The target is a DUF2262 domain-containing protein from Bacillota: MLGVNDFIKNVEESDDRYICYNLGKDIRIFNYVIEDEELSNIEIYISSNVHLGSIINEIIRYIAWFNQCETELRTYYENELHEKVYDTWFDDIEVYNARFTFNSADDYGATISCGDQIIPDHTLEIDFEKEEVADIRLNG

The binder is a nanobody, numbered sequentially along its chain, and it starts as: QVQLQESGGGLVQAGGSLRLSCAASGNTFSLYGMGWYRQAPGKEREFVAAINGDGRGHYADSVKGRFTISRDNAKNTVYLQMNSLKPEDTAVYYCASNDLDYWGQGTQVTVSS

The two are predicted to dock like this:
């Protein structure tokens, strides 16, 4: 489980409004394991007015939710993009990077860039507002 | 630059109270959250309480209802009121900045049974 010692301040990406952290411990997003040098692709921005210790449990809970969100993601894709995805689509997702933003325990979201096996050389960019999919963009 | 100095620790019997203070020097105290951590012998440092820039407190489960964090921005000071103290509260208590870059030297709290 992540603890405060697993949050590594990214001085270059931090400013007066947000402190940016990378992680020193492996995580999963969409059940995809992010480890070693790939951890630098995960950025967690926390409002400079918020003490890390006060919000760490919410950050842990939110990251864990992404491993349980297949139904939400599939439903959004199929309803809003008007296309079916194959049965193992979620299992094939590869996470390229993720940016989490926490303004408070009640105001947070994420943007996750990932790939799948549907279209060669495309990237899915997925925006989340709390535990809801807000947008999916296909780049490629 | 921020410098932090804790005070208010000591020896107290179980059920007693102590109030810790953390005096901060620096121009941006009102913009940053402050927190308290503690470390007992042979254990890892653990989160106790934090007060964010908006004045809201957040507490570890082990201290909820017994400890209260507060701040006086005019004095650049954060307080930890510790009531109903238990022997398991015995530790060195540290205050720390929101990003954990700045720490005080610590103040010992000892709760005897």
């Amino acid at each position: 489980m992540l603890g405060v010692n697993d949050f590594i301040k990214n001085v270059e990406e931090s400013d007066d409004r947000y402190i940016c952290y990378n992680l020193g411990k492996d995580i999963r997003i969409f059940n995809y394991v992010i480890e070693d040098e790939e951890l630098s692709n995960i950025e967690i921005y926390i409002s400079s007015n918020v003490h890390l210790g006060s919000i760490i449990n919410e950050i842990i809970r939110y990251i864990a939710w992404f491993n349980q969100c297949e139904t939400e993601l599939r439903t959004y894709y199929e309803n809003e993009l008007h296309e079916k995805v194959y049965d193992t689509w979620f299992d094939d997702i590869e996470v390229y990077n993720a940016r989490f933003t926490f303004n408070s325990a009640d105001d947070y979201g994420a943007t996750i860039s990932c790939g799948d096996q549907i279209i060669p050389d495309h990237t899915l960019e997925i925006d989340f507002e709390k535990e809801e999919v807000a947008d999916i963009r296909l780049n490629g | 630059q921020v410098q932090l100095q804790e005070s208010g620790g000591g020896l107290v019997q179980a059920g007693g109270s102590l109030r810790l203070s953390c005096a901060a020097s620096g121009n941006t105290f009102s913009l940053y959250g402050m927190g308290w951590y503690r470390q007992a012998p042979g254990k890892e440092r653990e989160f106790v309480a934090a007060i964010n820039g908006d004045g809201r407190g957040h507490y570890a489960d082990s201290v909820k209802g017994r400890f209260t964090i507060s701040r006086d921005n005019a004095k650049n000071t954060v307080y930890l009121q510790m009531n109903s103290l238990k022997p398991e509260d015995t530790a060195v208590y540290y205050c720390a900045s929101n990003d954990l870059d700045y720490w005080g030297q610590g103040t010992q709290v000892t709760v005897s049974s």

The site centres on a target loop, Ser48 to His51, and the helix after it, Leu52 to Asn57. Nearby lie Val4, Lys9, Asp16, Ile19 and Tyr21. At the outset, the nanobody's Tyr37, Ala50, Asn52 and Asn98 gather around the target's His51, while its Asp99 and Asp101 form salt bridges with the target's Lys9. All structures here are predicted, and every binding outcome is computed from them rather than measured.

## Positions 32 and 33

We first change tyrosine 32 to lysine and glycine 33 to alanine, both in CDR1. Relative to the starting design, the predicted interaction is stronger. Tyr32 rested against the target's Ser48, which lysine only grazes. Glycine hardly reached the target, whereas alanine's methyl group settles against its Val50 and His51. Filling that space may help, though the changes are not tested separately. This design becomes the current lead.

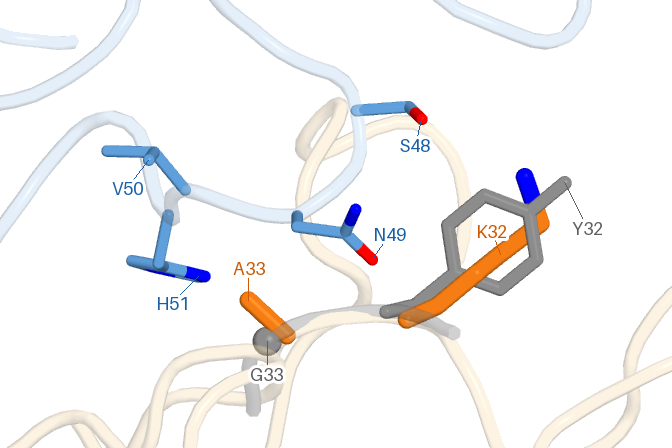
Tyrosine 32 to lysine and glycine 33 to alanine beside target Ser48 to His51, with old side chains gray, new ones orange and target residues blue. Only one of the repeated predictions is pictured each time, with dashes for its possible hydrogen bonds; the description keeps to bonds found in a majority of the models.

## Position 50

For the alanine 50 to leucine variant, predicted binding strength shrinks sharply. This CDR2 alanine sits against the target's His51, and with leucine no reliable pose emerges. The likely reason is too little room for a larger side chain. We keep alanine.

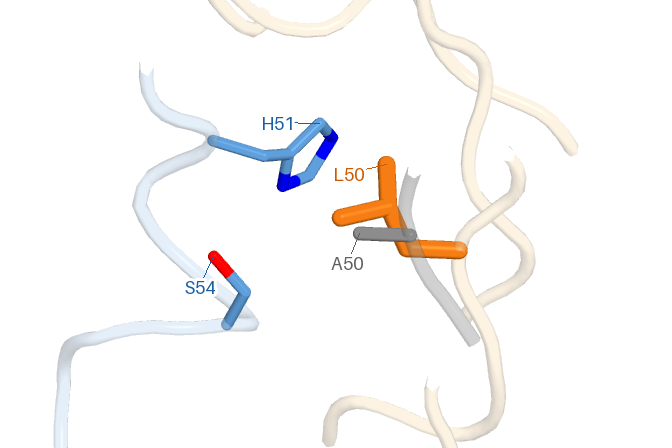
Alanine 50 to leucine, near target His51 and Ser54.

## Positions 58 and 98

With histidine 58 to tyrosine and asparagine 98 to glutamate, the modelled association seems to hold. Either ring at CDR2 position 58 lies against the target's Ser54. In CDR3, glutamate keeps a backbone hydrogen bond with the target's Tyr21 but loses asparagine's bond to the Ser48 backbone. The effects could be small or could cancel. Neither change is kept.

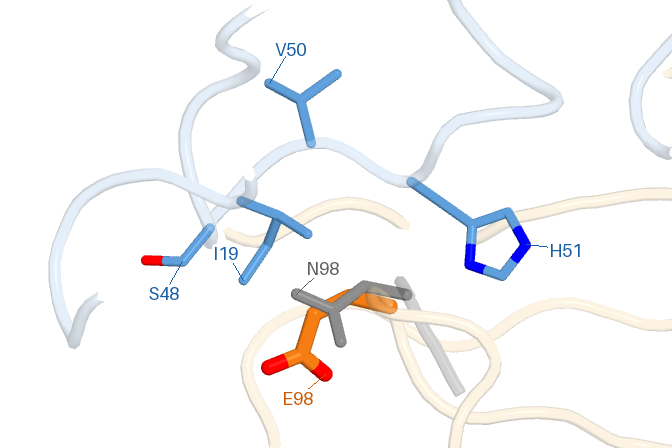
Asparagine 98 to glutamate, near target Ile19, Ser48, Val50 and His51.

## Positions 58 and 99

Relative to the current lead, histidine 58 to serine with aspartate 99 to tyrosine makes the predicted interaction much weaker. There is no trustworthy pose to inspect. We have removed both the ring against the target's Ser54 and an acid that paired with its Lys9 and touched Ile19. Either loss could matter, and the lead stands.

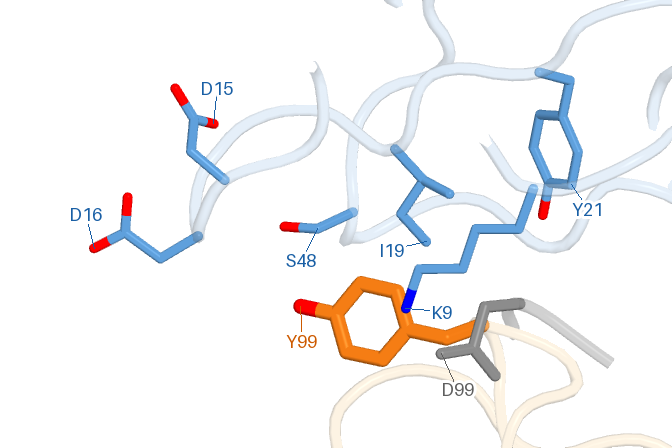
Aspartate 99 to tyrosine, near target Lys9, Asp16, Ile19 and Tyr21.

## Positions 53 and 101

For glycine 53 to serine with aspartate 101 to glutamate, computed binding strength persists. CDR2 serine keeps glycine's backbone hydrogen bond to the target's Asn49 and adds further bonding and packing there. In CDR3, the longer acid still pairs with the target's Lys9. The extra contacts bring no net gain, so we leave both changes behind.

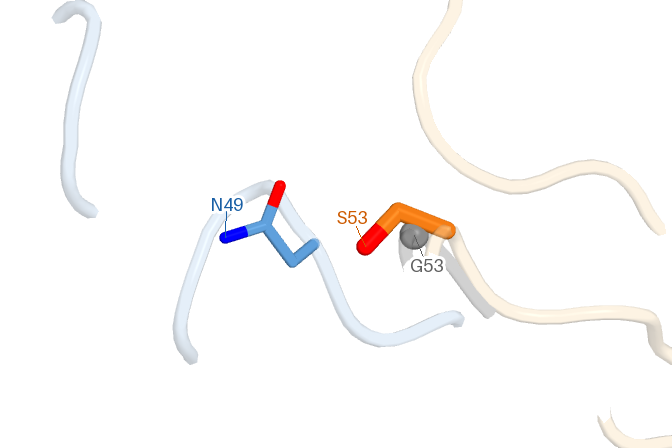
Glycine 53 to serine, beside target Asn49.

## Position 98

With asparagine 98 to aspartate, the predicted association seems to deteriorate. The hydrogen bonds to the target's Tyr21 and Ser48 backbone give way to glancing contacts. Aspartate has nearly the same shape, but it is charged and lacks the amide that can donate to a backbone carbonyl, which plausibly explains the loss. Asparagine stays.

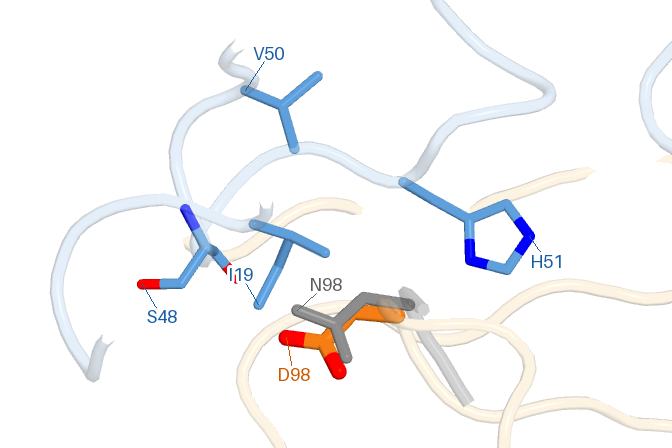
Asparagine 98 to aspartate, near target Ile19, Ser48, Val50 and His51.

## Position 98 again

Relative to the current lead, asparagine 98 to glutamine makes the predicted interaction stronger. Glutamine gives up the bond to the target's Tyr21 but keeps the one to the Ser48 backbone, leans on His51 and bonds backbone to backbone with Leu52. The nanobody's Ser97 also gains a backbone bond with His51. A longer neutral amide apparently seats CDR3 better, and we carry it forward.

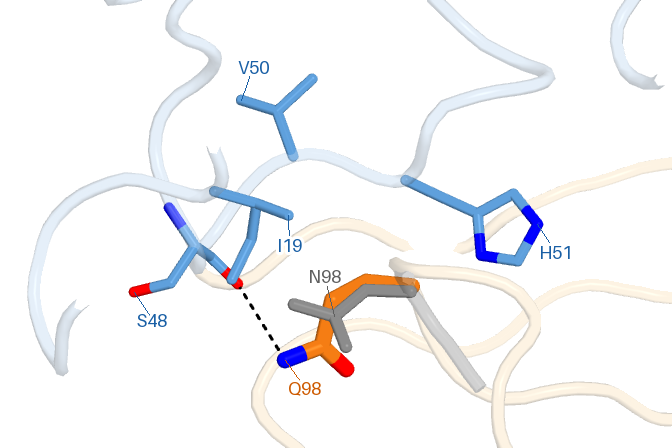
Asparagine 98 to glutamine, near target Ile19, Ser48, Val50 and His51.

## Positions 31 and 58

For leucine 31 to isoleucine with histidine 58 to tyrosine, modelled binding strength grows. Neither residue at CDR1 position 31 makes lasting contact, and tyrosine lies against the target's Ser54 as histidine did. The nanobody's Ala33 even loses touch with the target's Val50, so the contacts don't explain the gain. Both changes join the lead.

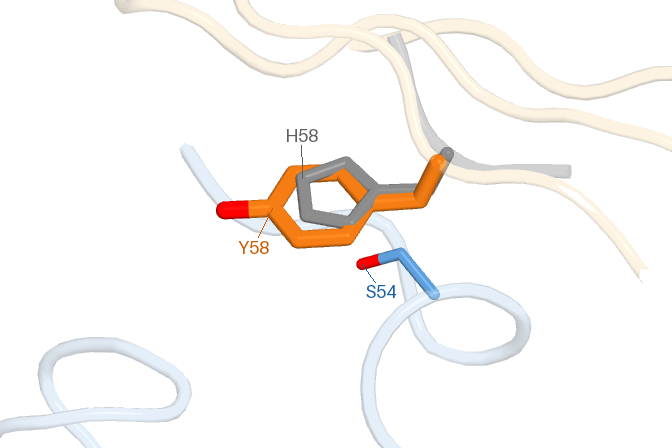
Histidine 58 to tyrosine, beside target Ser54.

## Positions 34, 56 and 57

With methionine 34 to isoleucine, arginine 56 to serine and glycine 57 to threonine, the predicted association seems to improve. Position 34 still only brushes the target's His51, and the new CDR2 residues make no steady contact. However, the nanobody's Tyr58 now hydrogen-bonds to the target's Asn57, while its Gln98 eases off His51. The benefit may be indirect, through loop shape. We keep all three.

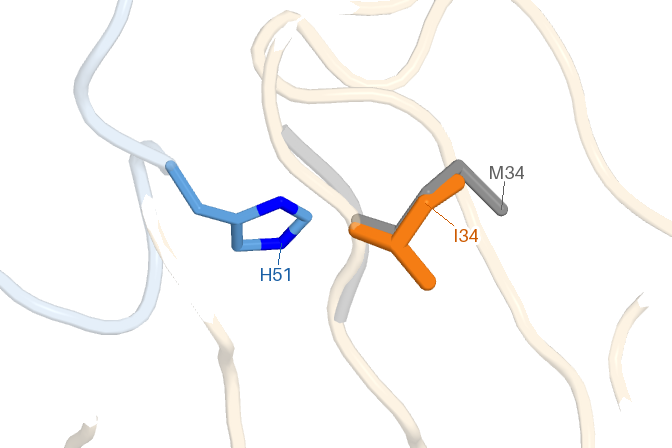
Methionine 34 to isoleucine, near target His51.

## Positions 53 and 96

Relative to the current lead, glycine 53 to asparagine with alanine 96 to glycine makes the computed interaction weaker. Asparagine adds bonding and packing with the target's Asn49. In CDR3, Gly96 gains a backbone bond with the target's His51, which alanine merely skimmed, but framework Tyr37 loses its hydrogen bond to that histidine. The exchange may be a poor one, and we discard both.

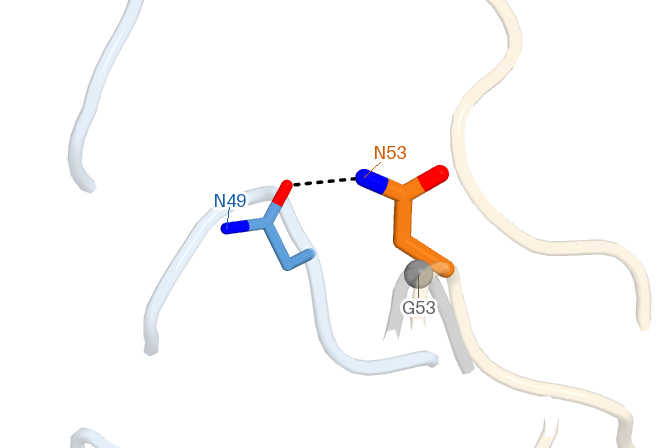
Glycine 53 to asparagine, beside target Asn49.

## Positions 32 and 58

For lysine 32 to aspartate with tyrosine 58 to phenylalanine, predicted binding strength shrinks. In the current lead, Lys32 reaches the backbone of the target's Asp16. Aspartate keeps the contacts with Ser48 and Asn49 but loses that bond. Phenylalanine still covers the target's Ser54 but has no hydroxyl for Asn57. Either missing bond could be responsible, and the lead is unchanged.

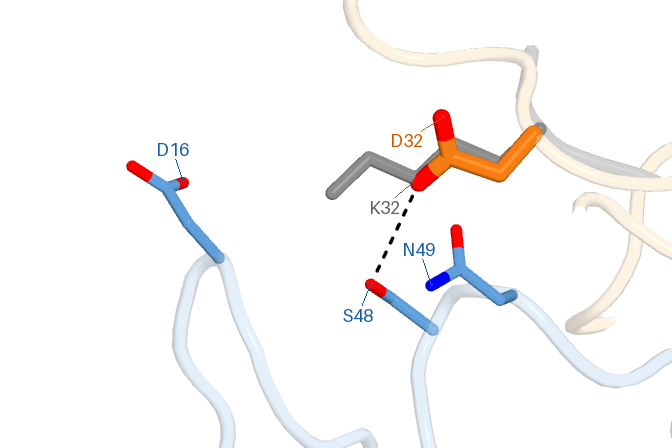
Lysine 32 to aspartate, near target Asp16, Ser48 and Asn49.

## Positions 34 and 35

With isoleucine 34 to histidine and glycine 35 to histidine, the modelled association seems to deteriorate badly. No dependable pose is found. Gly35 had a backbone bond with the target's His51, so a ring may crowd that approach. Position 34 usually points into a nanobody's core, where histidine could also be disruptive. We drop both.

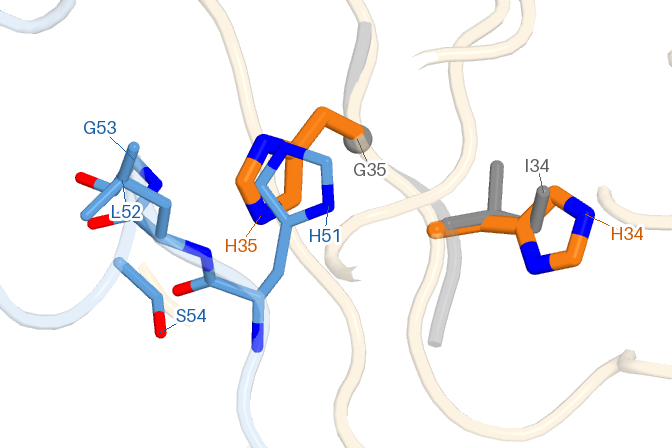
Isoleucine 34 to histidine and glycine 35 to histidine, laid onto the earlier design's pose near target His51 to Ser54.

## Positions 58 and 99 again

Relative to the current lead, tyrosine 58 to glutamate with aspartate 99 to asparagine makes the predicted interaction far weaker. Glutamate still touches the target's Ser54 but loses the bond to Asn57. Asparagine still touches the target's Ile19 but, being neutral, cannot form the salt bridge with Lys9. Retained packing seems not to make up for lost polar contacts. Neither change survives.

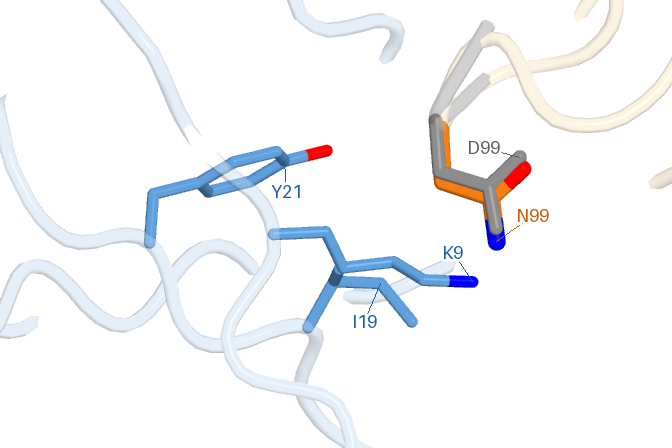
Aspartate 99 to asparagine, near target Lys9, Ile19 and Tyr21.

## Positions 33 and 100

For alanine 33 to threonine with leucine 100 to threonine, computed binding strength shrinks greatly. Thr33 touches more of the target loop and hydrogen-bonds to its His51, yet the nanobody's Gly35 and Ser97 lose their backbone bonds to that residue. In CDR3, Thr100 gives up leucine's hydrophobic contact with the target's Leu52. Crowding, lost packing or both may be at work. The lead stays.

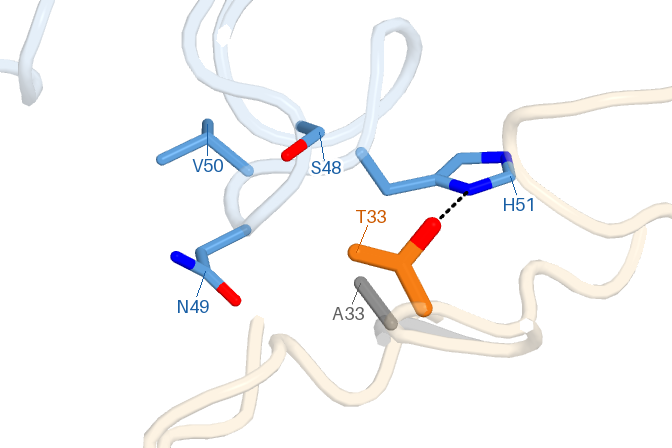
Alanine 33 to threonine, beside target Ser48 to His51.

## Positions 33 and 98

With alanine 33 to glycine and glutamine 98 to asparagine, the predicted association seems to deteriorate. Both restore starting residues. Glycine loses alanine's contact with the target's His51, while asparagine keeps the Leu52 backbone bond and adds hydrogen bonds along the target loop. More bonds need not mean a better fit. We retain alanine and glutamine.

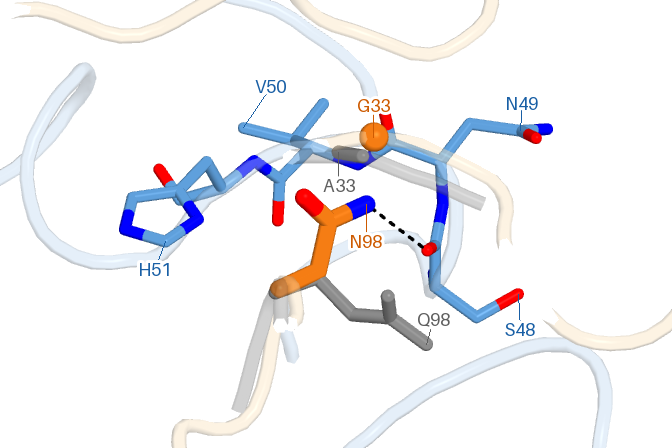
Alanine 33 to glycine and glutamine 98 to asparagine, beside target Ser48 to His51.

## Positions 32, 50 and 97

Relative to the current lead, lysine 32 to serine, alanine 50 to serine and serine 97 to leucine make the modelled interaction much weaker. No credible pose remains. Ser32 is probably too short to reach the target's Asp16, and the other changes add polarity and bulk at positions that contacted its His51. We cannot apportion the loss, and keep none of them.

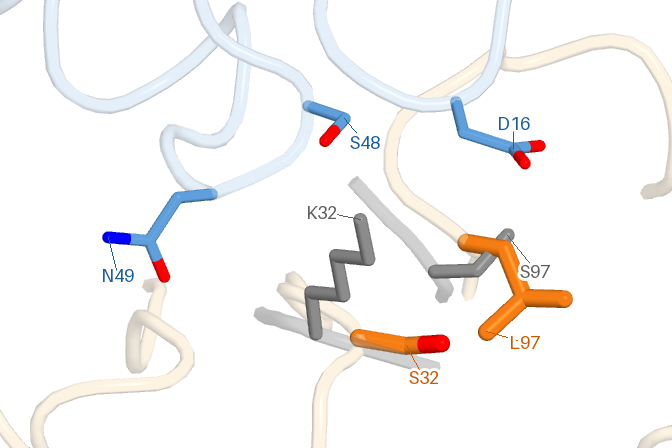
Lysine 32 to serine and serine 97 to leucine, with target Asp16, Ser48 and Asn49.

## Positions 53 and 96 again

For glycine 53 to leucine with alanine 96 to leucine, predicted binding strength shrinks steeply. Leu53 keeps the backbone bond to the target's Asn49 and adds packing, while Leu96 still only skims His51. New contacts appear elsewhere, but the nanobody's Ser97 and Gln98 lose their backbone bonds to the target's His51 and Leu52. The added bulk may displace CDR3. We set both aside.

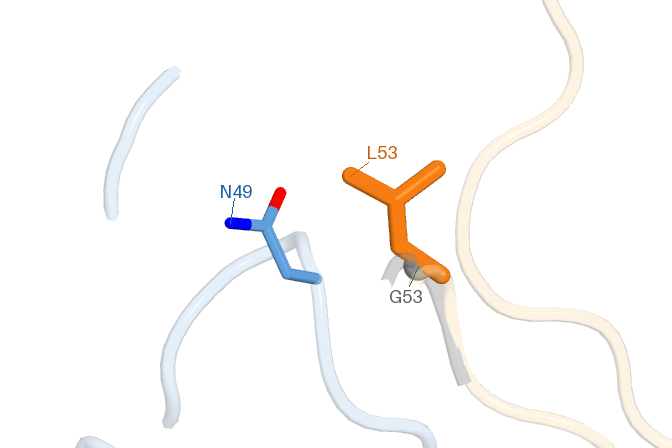
Glycine 53 to leucine, beside target Asn49.

## Positions 33 and 101

With alanine 33 to aspartate and aspartate 101 to glutamate, the computed association seems to deteriorate severely. The pose becomes too uncertain to read. Glu101 preserved the salt bridge with the target's Lys9 in an earlier design, so suspicion falls on placing a charge where alanine's methyl met the target's His51. We take neither change.

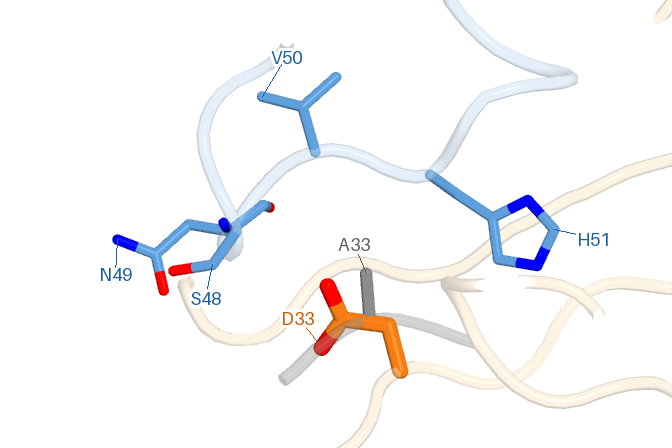
Alanine 33 to aspartate, beside target Ser48 to His51.

## The resulting design

The best design overall carries Ile31, Lys32, Ala33, Ile34, Ser56, Thr57, Tyr58 and Gln98. It has a confidently modelled interface and is predicted to bind far more strongly than the starting nanobody.

Its sequence is: QVQLQESGGGLVQAGGSLRLSCAASGNTFSIKAIGWYRQAPGKEREFVAAINGDGSTYYADSVKGRFTISRDNAKNTVYLQMNSLKPEDTAVYYCASQDLDYWGQGTQVTVSS

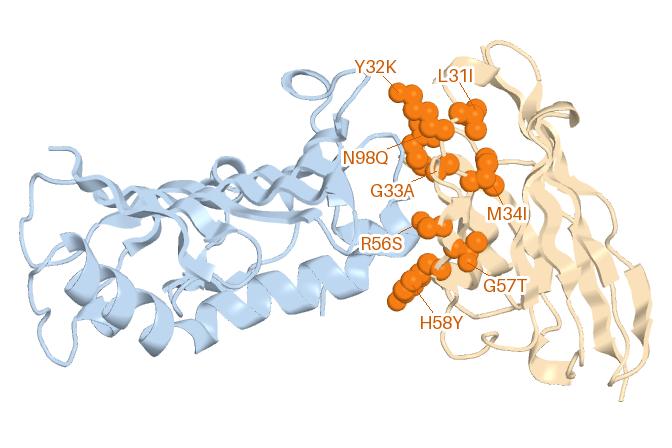
The whole final complex, with the target pale blue, the nanobody pale orange and side chains that differ from the start as orange spheres.

So what does this target want? The predictions favor a close fit around its His51, with small nanobody residues at Ala33, Gly35, Ala50 and Ser97, and hydrogen bonds from Tyr37 and Asn52. At position 98 they favor glutamine, a neutral amide whose backbone meets the target's Leu52, with hydrophobic Leu100 packing alongside.

Around that centre, they favor Lys32 reaching the target's Asp16 backbone, Phe47 against its helix, Tyr58 offering a ring to its Ser54 and a hydroxyl to its Asn57, and acids at 99 and 101 facing its Lys9. Glycine suffices at nanobody position 53, where the backbone bonds to the target's Asn49. Much of this rests on changes made together, and some positions were never varied.

The predictions argue against bulk or negative charge close to the target's His51, against removing the acid at 99, and against adding side-chain contacts at the expense of the backbone hydrogen bonds along the target's loop.